# Fitting a nanobody to a Leptospira DUF86 protein

A site that mixes greasy helical surfaces with acidic loops poses a chemical problem: a binder must cover the nonpolar side chains without stranding charges or backbone groups away from water. The target here, a DUF86 domain-containing protein from Leptospira, presented such a site to a series of nanobody variants.

Target sequence: MPRDIIVLIEDILKAIDEIFEFVNDITDLNQYRNDVLRKRAVERNLEIIGEVVKKIPDSIKFKNPDVEWRQIAGLRDFIAHGYFEIDDEIIWNTVQVHLKPFRERIKLIQNQV

Starting nanobody: EVQLVESGGGLVQPGRSLTLSCAASGFTVIPGGMGWYRQAPGKQRELVAAIANKRTKYADSVKGRFTISRDNAKNSIYLQMNSLRPEDTALYYCARSLSGISLDSFDYWGQGTQVTVSS

Structure prediction before any mutation:
Amino acid sequence: MPRDIIVLIEDILKAIDEIFEFVNDITDLNQYRNDVLRKRAVERNLEIIGEVVKKIPDSIKFKNPDVEWRQIAGLRDFIAHGYFEIDDEIIWNTVQVHLKPFRERIKLIQNQV
Amino acid sequence: EVQLVESGGGLVQPGRSLTLSCAASGFTVIPGGMGWYRQAPGKQRELVAAIANKRTKYADSVKGRFTISRDNAKNSIYLQMNSLRPEDTALYYCARSLSGISLDSFDYWGQGTQVTVSS
Repeated sequence: MPRDIIVLIEDILKAIDEIFEFVNDITDLNQYRNDVLRKRAVERNLEIIGEVVKKIPDSIKFKNPDVEWRQIAGLRDFIAHGYFEIDDEIIWNTVQVHLKPFRERIKLIQNQV
Repeated sequence: EVQLVESGGGLVQPGRSLTLSCAASGFTVIPGGMGWYRQAPGKQRELVAAIANKRTKYADSVKGRFTISRDNAKNSIYLQMNSLRPEDTALYYCARSLSGISLDSFDYWGQGTQVTVSS
């Protein structure tokens, strides 16, 4: 249903933009590692992104095969299984390097639905 | 599609070093588990090294000589191979798991890069 996909896309974009707000004043990995409150907020929003991606219709995913949909859908399991052993550098690089290109790709999909 | 591209293979003398690289394409949020396998002529494919989250795994035959590393920003892994031996001669494959935590279950494979160690 077009409205359902519109809401799912908006939820993904909101979760990403909230992550950027959470870390807005954090400038390096050491600062991030030491901020337990922000780490948990970032991790929770990554889990939300994974859960919403599971609901994206396969028709959209097949049209965008260069997006790693299955891996992104697995974000909750990644975070839950690594809870006390999560490599903060992985999460920090996700926020600094990978989320913005992903956000822009989701916006392109949004414009086409 | 997500693609894995290996590079860095070649012909080297025993005792020398090589660095293999593997880059994964595509849009991702986190890197999955990644690793290196190798297959010598007439032998089964075997795990050489894998990395996922904070964990690494090595084959016993390469411990202390090979080091896997990851560049999360480039979605890439590397294999530093020191003190190469003729028995390290093989086609080396990059592998990627859809799971960020798996060290032994892989879903995508590269074409491979040949390493030949010849005295």

All structures and binding effects described here were computed, not measured. Residues are numbered sequentially along each chain, without an antibody scheme. Each round was built on and compared with the current lead, initially the starting nanobody.

## Round 1

Changing threonine 28 to lysine in CDR1 sent computed binding far down. Thr28 had rested against the target's Glu68 and hydrogen-bonded to its Gln71. Lysine might seem a natural partner for glutamate, but the variant could not be placed reliably, suggesting that the short hydroxyl-bearing side chain fitted better.

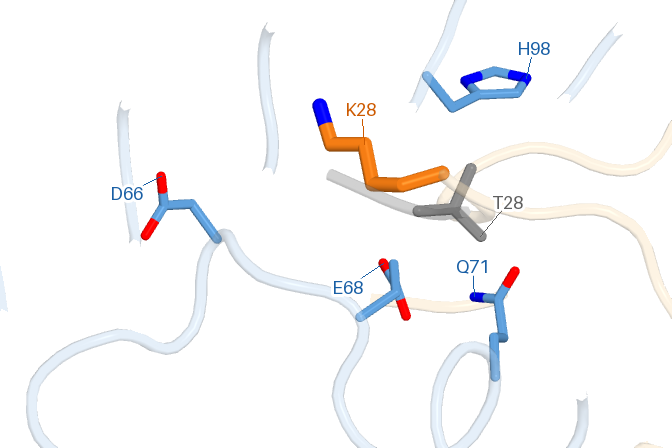
Threonine 28 (old side chain, gray) to lysine (new, orange), with target residues including Glu68 and Gln71 in blue. The close-ups each come from a single predicted structure, whose polar contacts are dashed; only those that persist from model to model count as bonds in the text.

## Round 2

With phenylalanine 27 changed to aspartate, the nanobody was predicted to bind far more weakly. Phe27 had lain against target Asp66, Val67, Pro101 and Arg105, pairing its backbone with those of Asp66 and Glu68. No dependable complex emerged, plausibly because aspartate removed the ring and brought negative charge to an acidic loop.

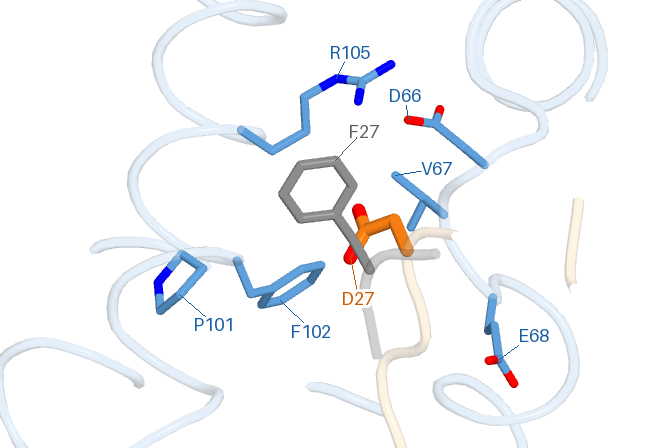
Phenylalanine 27 to aspartate, overlaid on the earlier pose near target Asp66, Glu68 and Pro101.

## Round 3

Editing asparagine 53 to valine in CDR2 drove computed binding sharply down. Asn53 had touched target Phe78 and Ile86 and hydrogen-bonded to the backbone of Glu85 and Asp87. The variant's placement was uncertain, but a valine side chain cannot make those bonds.

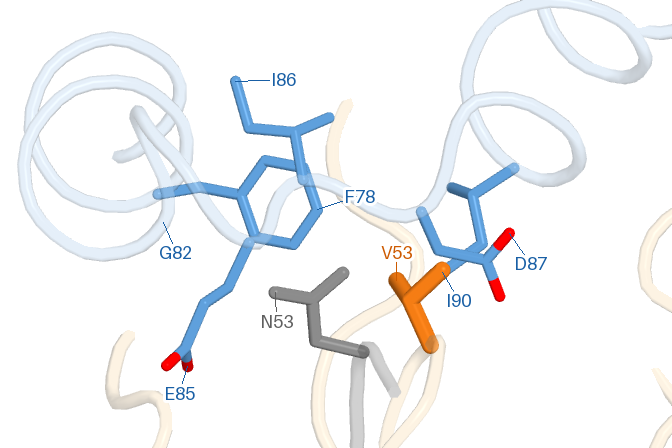
Asparagine 53 to valine, overlaid on the earlier pose beside target Glu85, Ile86 and Asp87.

## Round 4

Isoleucine 30 to serine came with lysine 54 to tyrosine, and computed binding went far down. Ile30 had covered target Leu75, Phe78, Ile90 and Thr94, while Lys54 lay along Glu85, Ile86 and Asp87. Losing either nonpolar cover or a favorable charge could have hurt, and no trustworthy structure was available to clarify this.

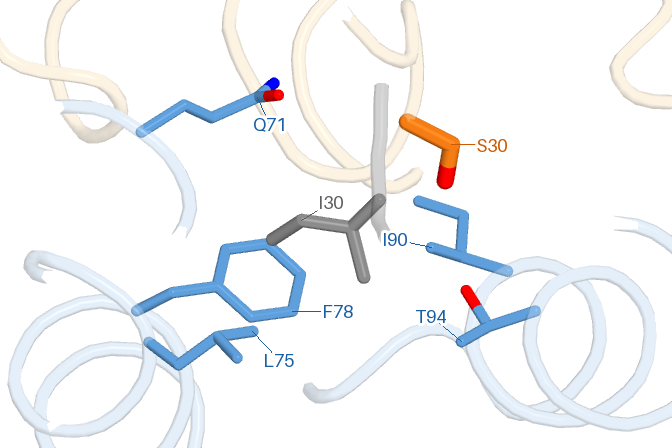
Isoleucine 30 to serine, overlaid on the earlier pose among target Leu75, Phe78 and Ile90.

## Round 5

A variant combining valine 29 to phenylalanine with isoleucine 101 to valine was predicted to bind more weakly. Val29 had occupied a pocket lined by target Ile72, Leu75, Leu99 and Phe102, while Ile101 in CDR3 met Phe78 and His81. The new contacts were unresolved, though the ring may have crowded the pocket.

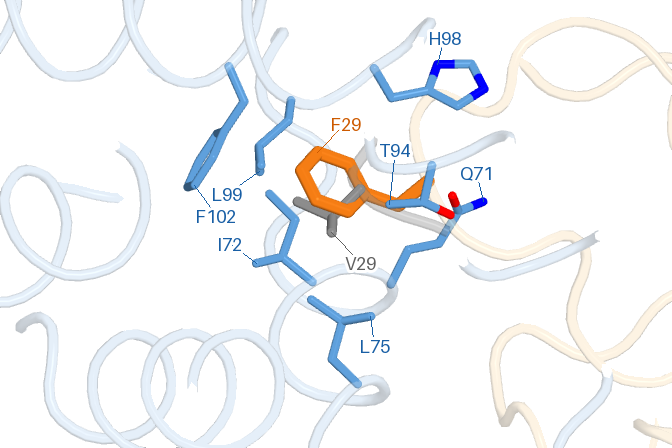
Valine 29 to phenylalanine among target Ile72, Leu75, Leu99 and Phe102.

## Round 6

Computed binding went down on changing glycine 32 to tyrosine. This CDR1 glycine had only grazed target Gln71, and the variant had no clear binding position, so the contacts did not explain the loss.

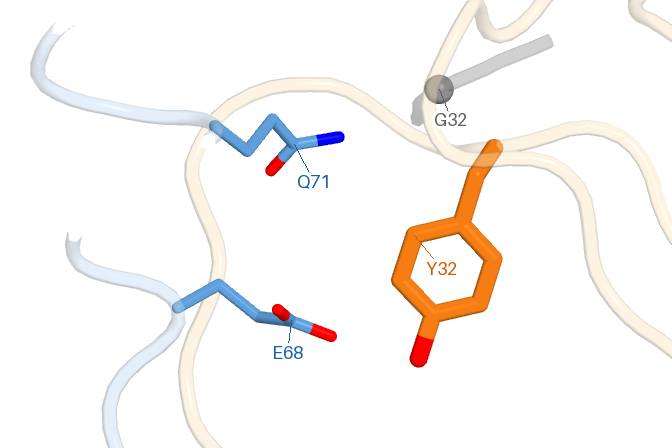
Glycine 32 to tyrosine near target Glu68 and Gln71.

## Round 7

Leucine 98 to isoleucine and glycine 100 to aspartate, both in CDR3, together brought computed binding down. Leu98 had leaned on target Arg70, and Gly100 had brushed Phe78. A carboxylate beside that ring may have been unwelcome, but the complex was uncertain and neither edit was tested alone.

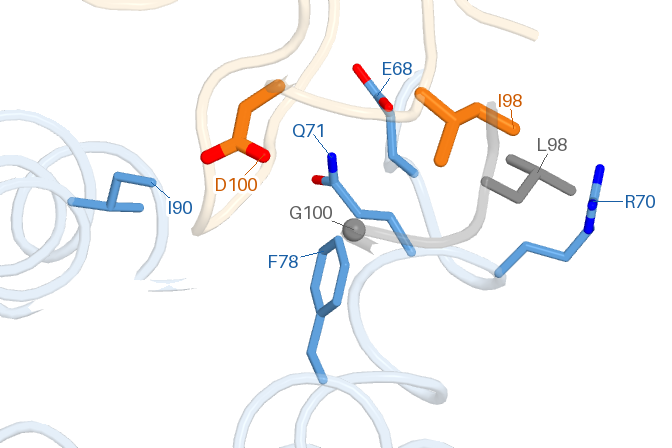
Leucine 98 to isoleucine and glycine 100 to aspartate, with target Arg70, Gln71 and Phe78.

## Round 8

Pairing valine 29 to phenylalanine with proline 31 to isoleucine gave a nanobody predicted to bind more weakly. Val29 had sat in the nonpolar pocket, and Pro31 against target Ile90. With no reliable new arrangement, crowding and a loosened CDR1 both remained possible causes.

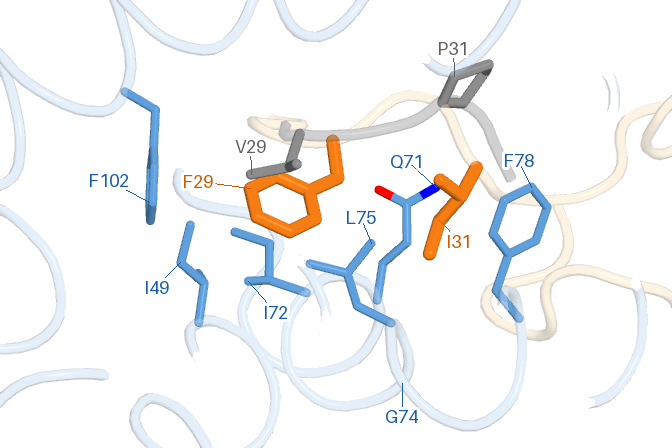
Valine 29 to phenylalanine and proline 31 to isoleucine, overlaid on the earlier pose near target Ile72, Leu75 and Phe78.

## Round 9

Changing leucine 98 to valine sent computed binding up. Val98 kept the contact with target Arg70 and added Gln71, while the binder's Asp107 gained a salt bridge to that same arginine. The shorter side chain may have let CDR3 settle closer. This variant became the current lead.

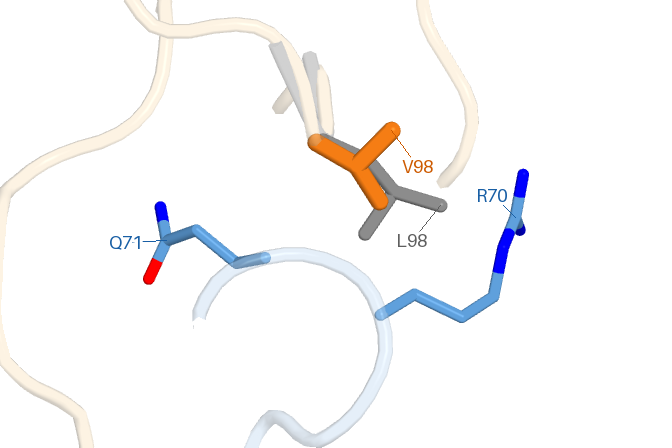
Leucine 98 to valine beside target Arg70 and Gln71.

## Round 10

With asparagine 53 changed to leucine, computed binding went down. Leu53 touched target Phe78 but gave up the hydrogen bonds to the backbone of Glu85 and Asp87. As with valine, nonpolar bulk seemed a poor substitute for an amide that could satisfy this loop.

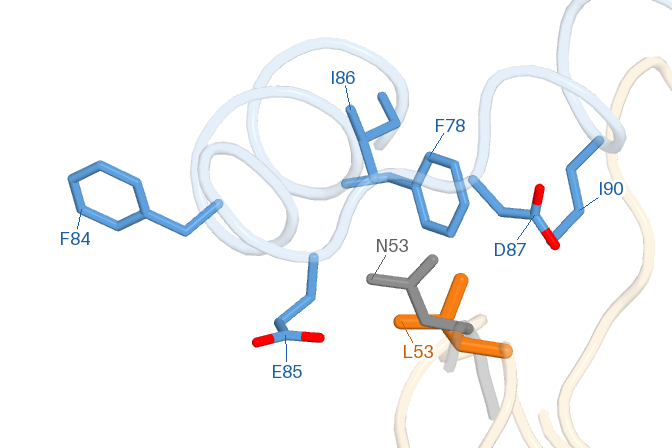
Asparagine 53 to leucine near target Phe78, Glu85 and Asp87.

## Round 11

The edit of arginine 96 to tyrosine in CDR3 left the nanobody predicted to bind far more weakly. Arg96 had formed a salt bridge with target Glu68 and a hydrogen bond with Gln71. Tyrosine's contacts could not be established, but losing the charge pair was a likely cost.

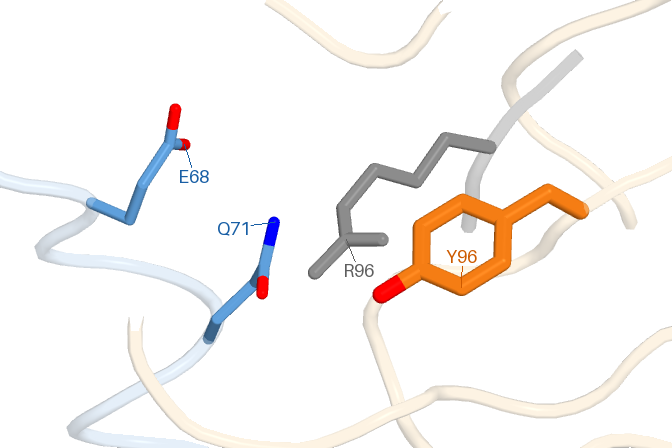
Arginine 96 to tyrosine beside target Glu68 and Gln71.

## Round 12

Valine 29 to phenylalanine, now on its own, took computed binding far down. Val29 had nestled among target Ile72, Leu75, Thr94, Leu99 and Phe102, with a backbone hydrogen bond to Thr94. The variant lacked a credible bound structure, perhaps because the rigid ring was too large for this space.

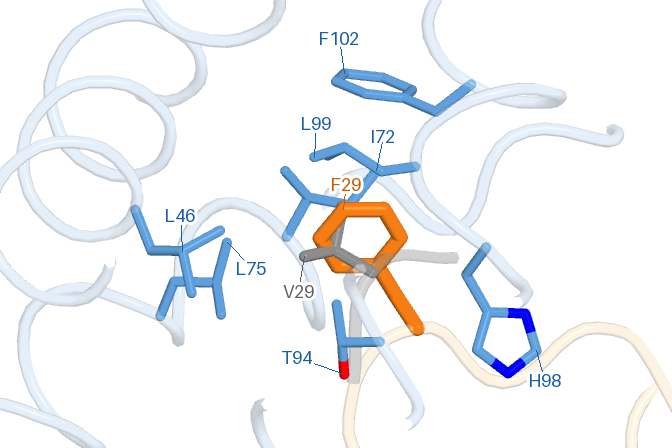
Valine 29 to phenylalanine among target Leu75, Thr94, Leu99 and Phe102.

## Round 13

When phenylalanine 27 to valine was combined with arginine 96 to tryptophan, computed binding went steeply down. The edits removed both the ring lying against target Pro101 and Arg105 and the charge paired with Glu68. The resulting geometry was uncertain, and their shares of the loss could not be separated.

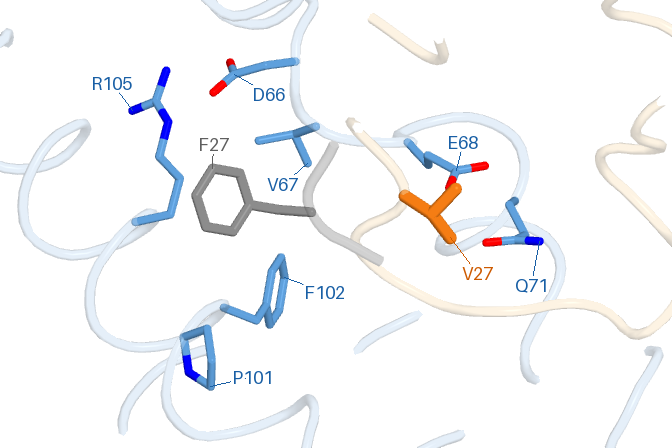
Phenylalanine 27 to valine, overlaid on the earlier pose near target Val67, Pro101 and Arg105.

## Round 14

After changing valine 29 to leucine, the nanobody was predicted to bind more tightly. Leu29 retained target Ile72, Thr94, Leu99 and Phe102 as neighbors, kept the backbone bond, and traded Leu75 for His98. Elsewhere, binder Ile30 gained packing against target Gln71, while binder Ile101 left target Phe78. Leucine's extra carbon and flexibility probably filled the pocket without a ring's bulk. Leu29 joined Val98 in the current lead.

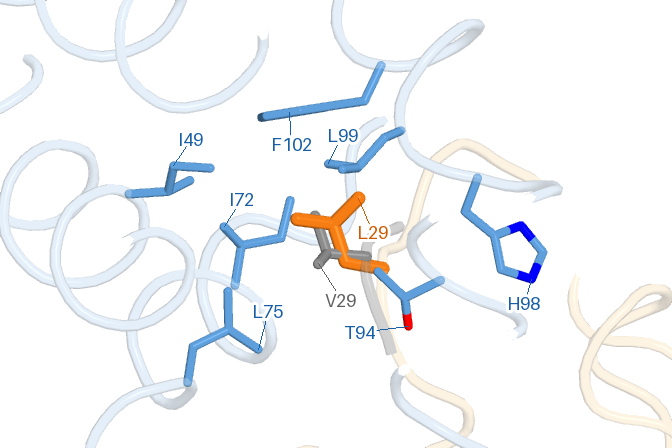
Valine 29 to leucine among target Ile72, His98, Leu99 and Phe102.

## Round 15

Phenylalanine 27 to tyrosine came with glycine 100 to proline, and computed binding went up. Tyr27 preserved the old ring's contacts and also reached target Phe102. Pro100 rested on target Phe78 and Ile86, where glycine had only skimmed Phe78, and binder Ser99 met that ring too.

In exchange, binder Leu29 lost target His98, and binder Ile30 stopped packing against Gln71 and Phe78. This round alone could not assign the credit, and both edits were carried into the current lead.

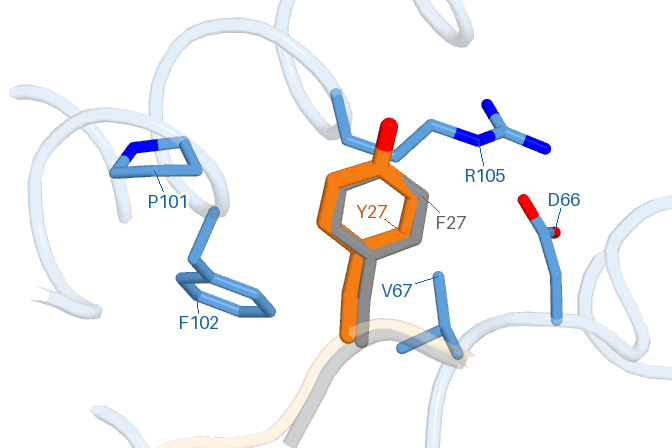
Phenylalanine 27 to tyrosine near target Pro101, Phe102 and Arg105.

## Round 16

Editing leucine 29 to phenylalanine pushed computed binding far down. In the current lead, Leu29 touched target Ile72, Leu75, Thr94, Leu99 and Phe102. Phe29 kept these, adding His98 and a backbone hydrogen bond to Glu68, but the nanobody shifted. Despite other new contacts, binder Tyr27 lost its backbone pairing and packing with target Asp66, and binder Val2 left Glu68. The ring apparently fitted only by displacing its neighbors.

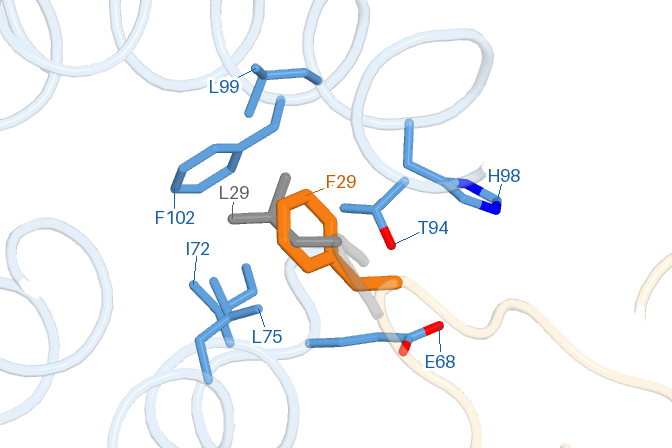
Leucine 29 to phenylalanine with target Glu68, Leu75, His98 and Phe102.

## Round 17

With the edit of tyrosine 27 to phenylalanine, the nanobody was predicted to bind more weakly. The contact with target Phe102 disappeared while the position's other contacts stayed. Because binder Pro100 remained, this comparison isolated a benefit from tyrosine's hydroxyl, probably through its longer reach. Proline's own contribution stayed unknown.

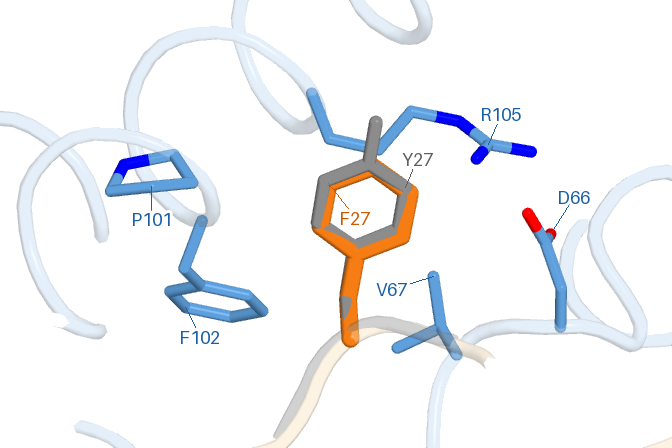
Tyrosine 27 to phenylalanine near target Val67, Pro101 and Phe102.

## Round 18

Leucine 29 to histidine, together with aspartate 107 to asparagine, sent computed binding far down. Leu29 had filled the nonpolar pocket, and Asp107 had paired with target Arg70. No convincing complex was obtained; burying a polar ring, losing the salt bridge, or both could have been responsible.

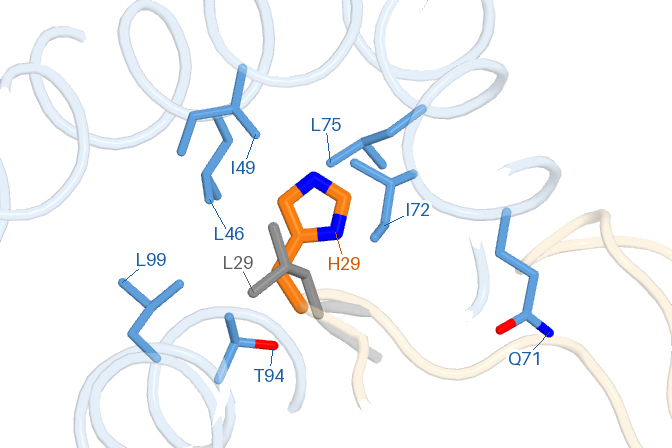
Leucine 29 to histidine among target Ile72, Leu75 and Leu99.

## Round 19

A variant carrying isoleucine 30 to threonine and valine 98 to lysine was predicted to bind far more weakly. Ile30 had touched target Leu75 and made a backbone hydrogen bond to Gln71, whereas Thr30 scarcely reached either. Lys98 lost valine's contact with Gln71 and set a positive charge beside target Arg70. Looser packing and repulsion were both plausible causes, and the current lead stood.

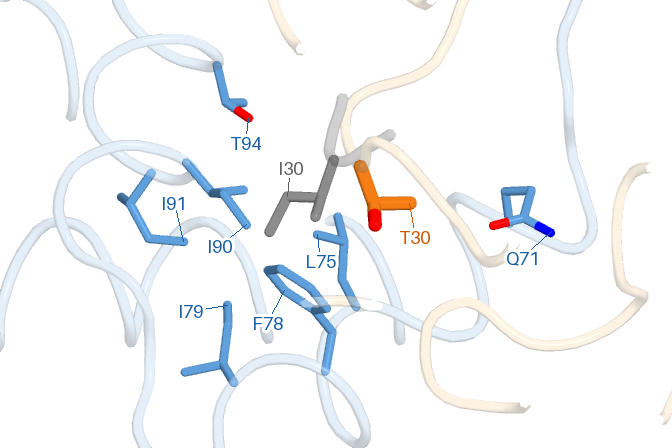
Isoleucine 30 to threonine near target Gln71, Leu75 and Phe78.

## The resulting design

The best design came from round 15 and was predicted to bind far more tightly than the start, with a confidently modelled interface. It carried phenylalanine 27 to tyrosine, valine 29 to leucine, leucine 98 to valine and glycine 100 to proline.

Final nanobody: EVQLVESGGGLVQPGRSLTLSCAASGYTLIPGGMGWYRQAPGKQRELVAAIANKRTKYADSVKGRFTISRDNAKNSIYLQMNSLRPEDTALYYCARSVSPISLDSFDYWGQGTQVTVSS

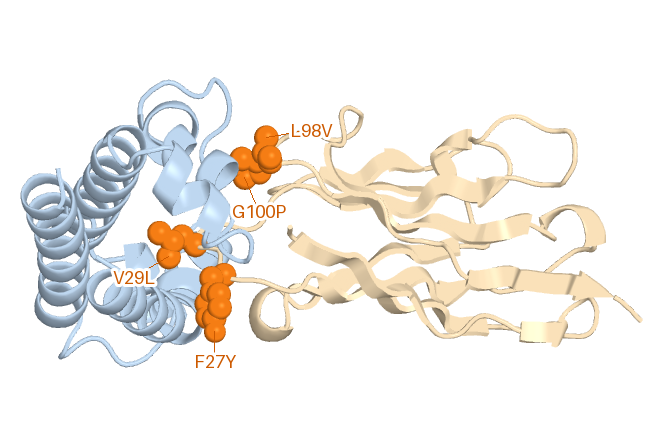
The whole final complex, with the target pale blue, the binder pale orange and side chains that differ from the start as orange spheres.

## What this target wants

The predictions favored an interface anchored by CDR1. Binder position 27 did best with an aromatic ring, tyrosine ahead of phenylalanine, and its backbone paired with target Asp66 and Glu68. Position 29 preferred an aliphatic side chain, leucine ahead of valine. Threonine suited 28 and glycine 32, while the case for isoleucine at 30 rested on paired edits.

Around this anchor, the predictions favored binder Asn53 against the backbone of target Glu85 and Asp87, Arg96 opposite target Glu68, and a compact Val98 with Asp107 beside target Arg70. Proline was compatible with position 100. The choices to avoid were phenylalanine at 29, aspartate at 27, lysine at 28, tyrosine at 32 or 96, and nonpolar replacements at 53. Less certainly, the predictions also disfavored polar residues at 29 or 30 and a positive charge at 98.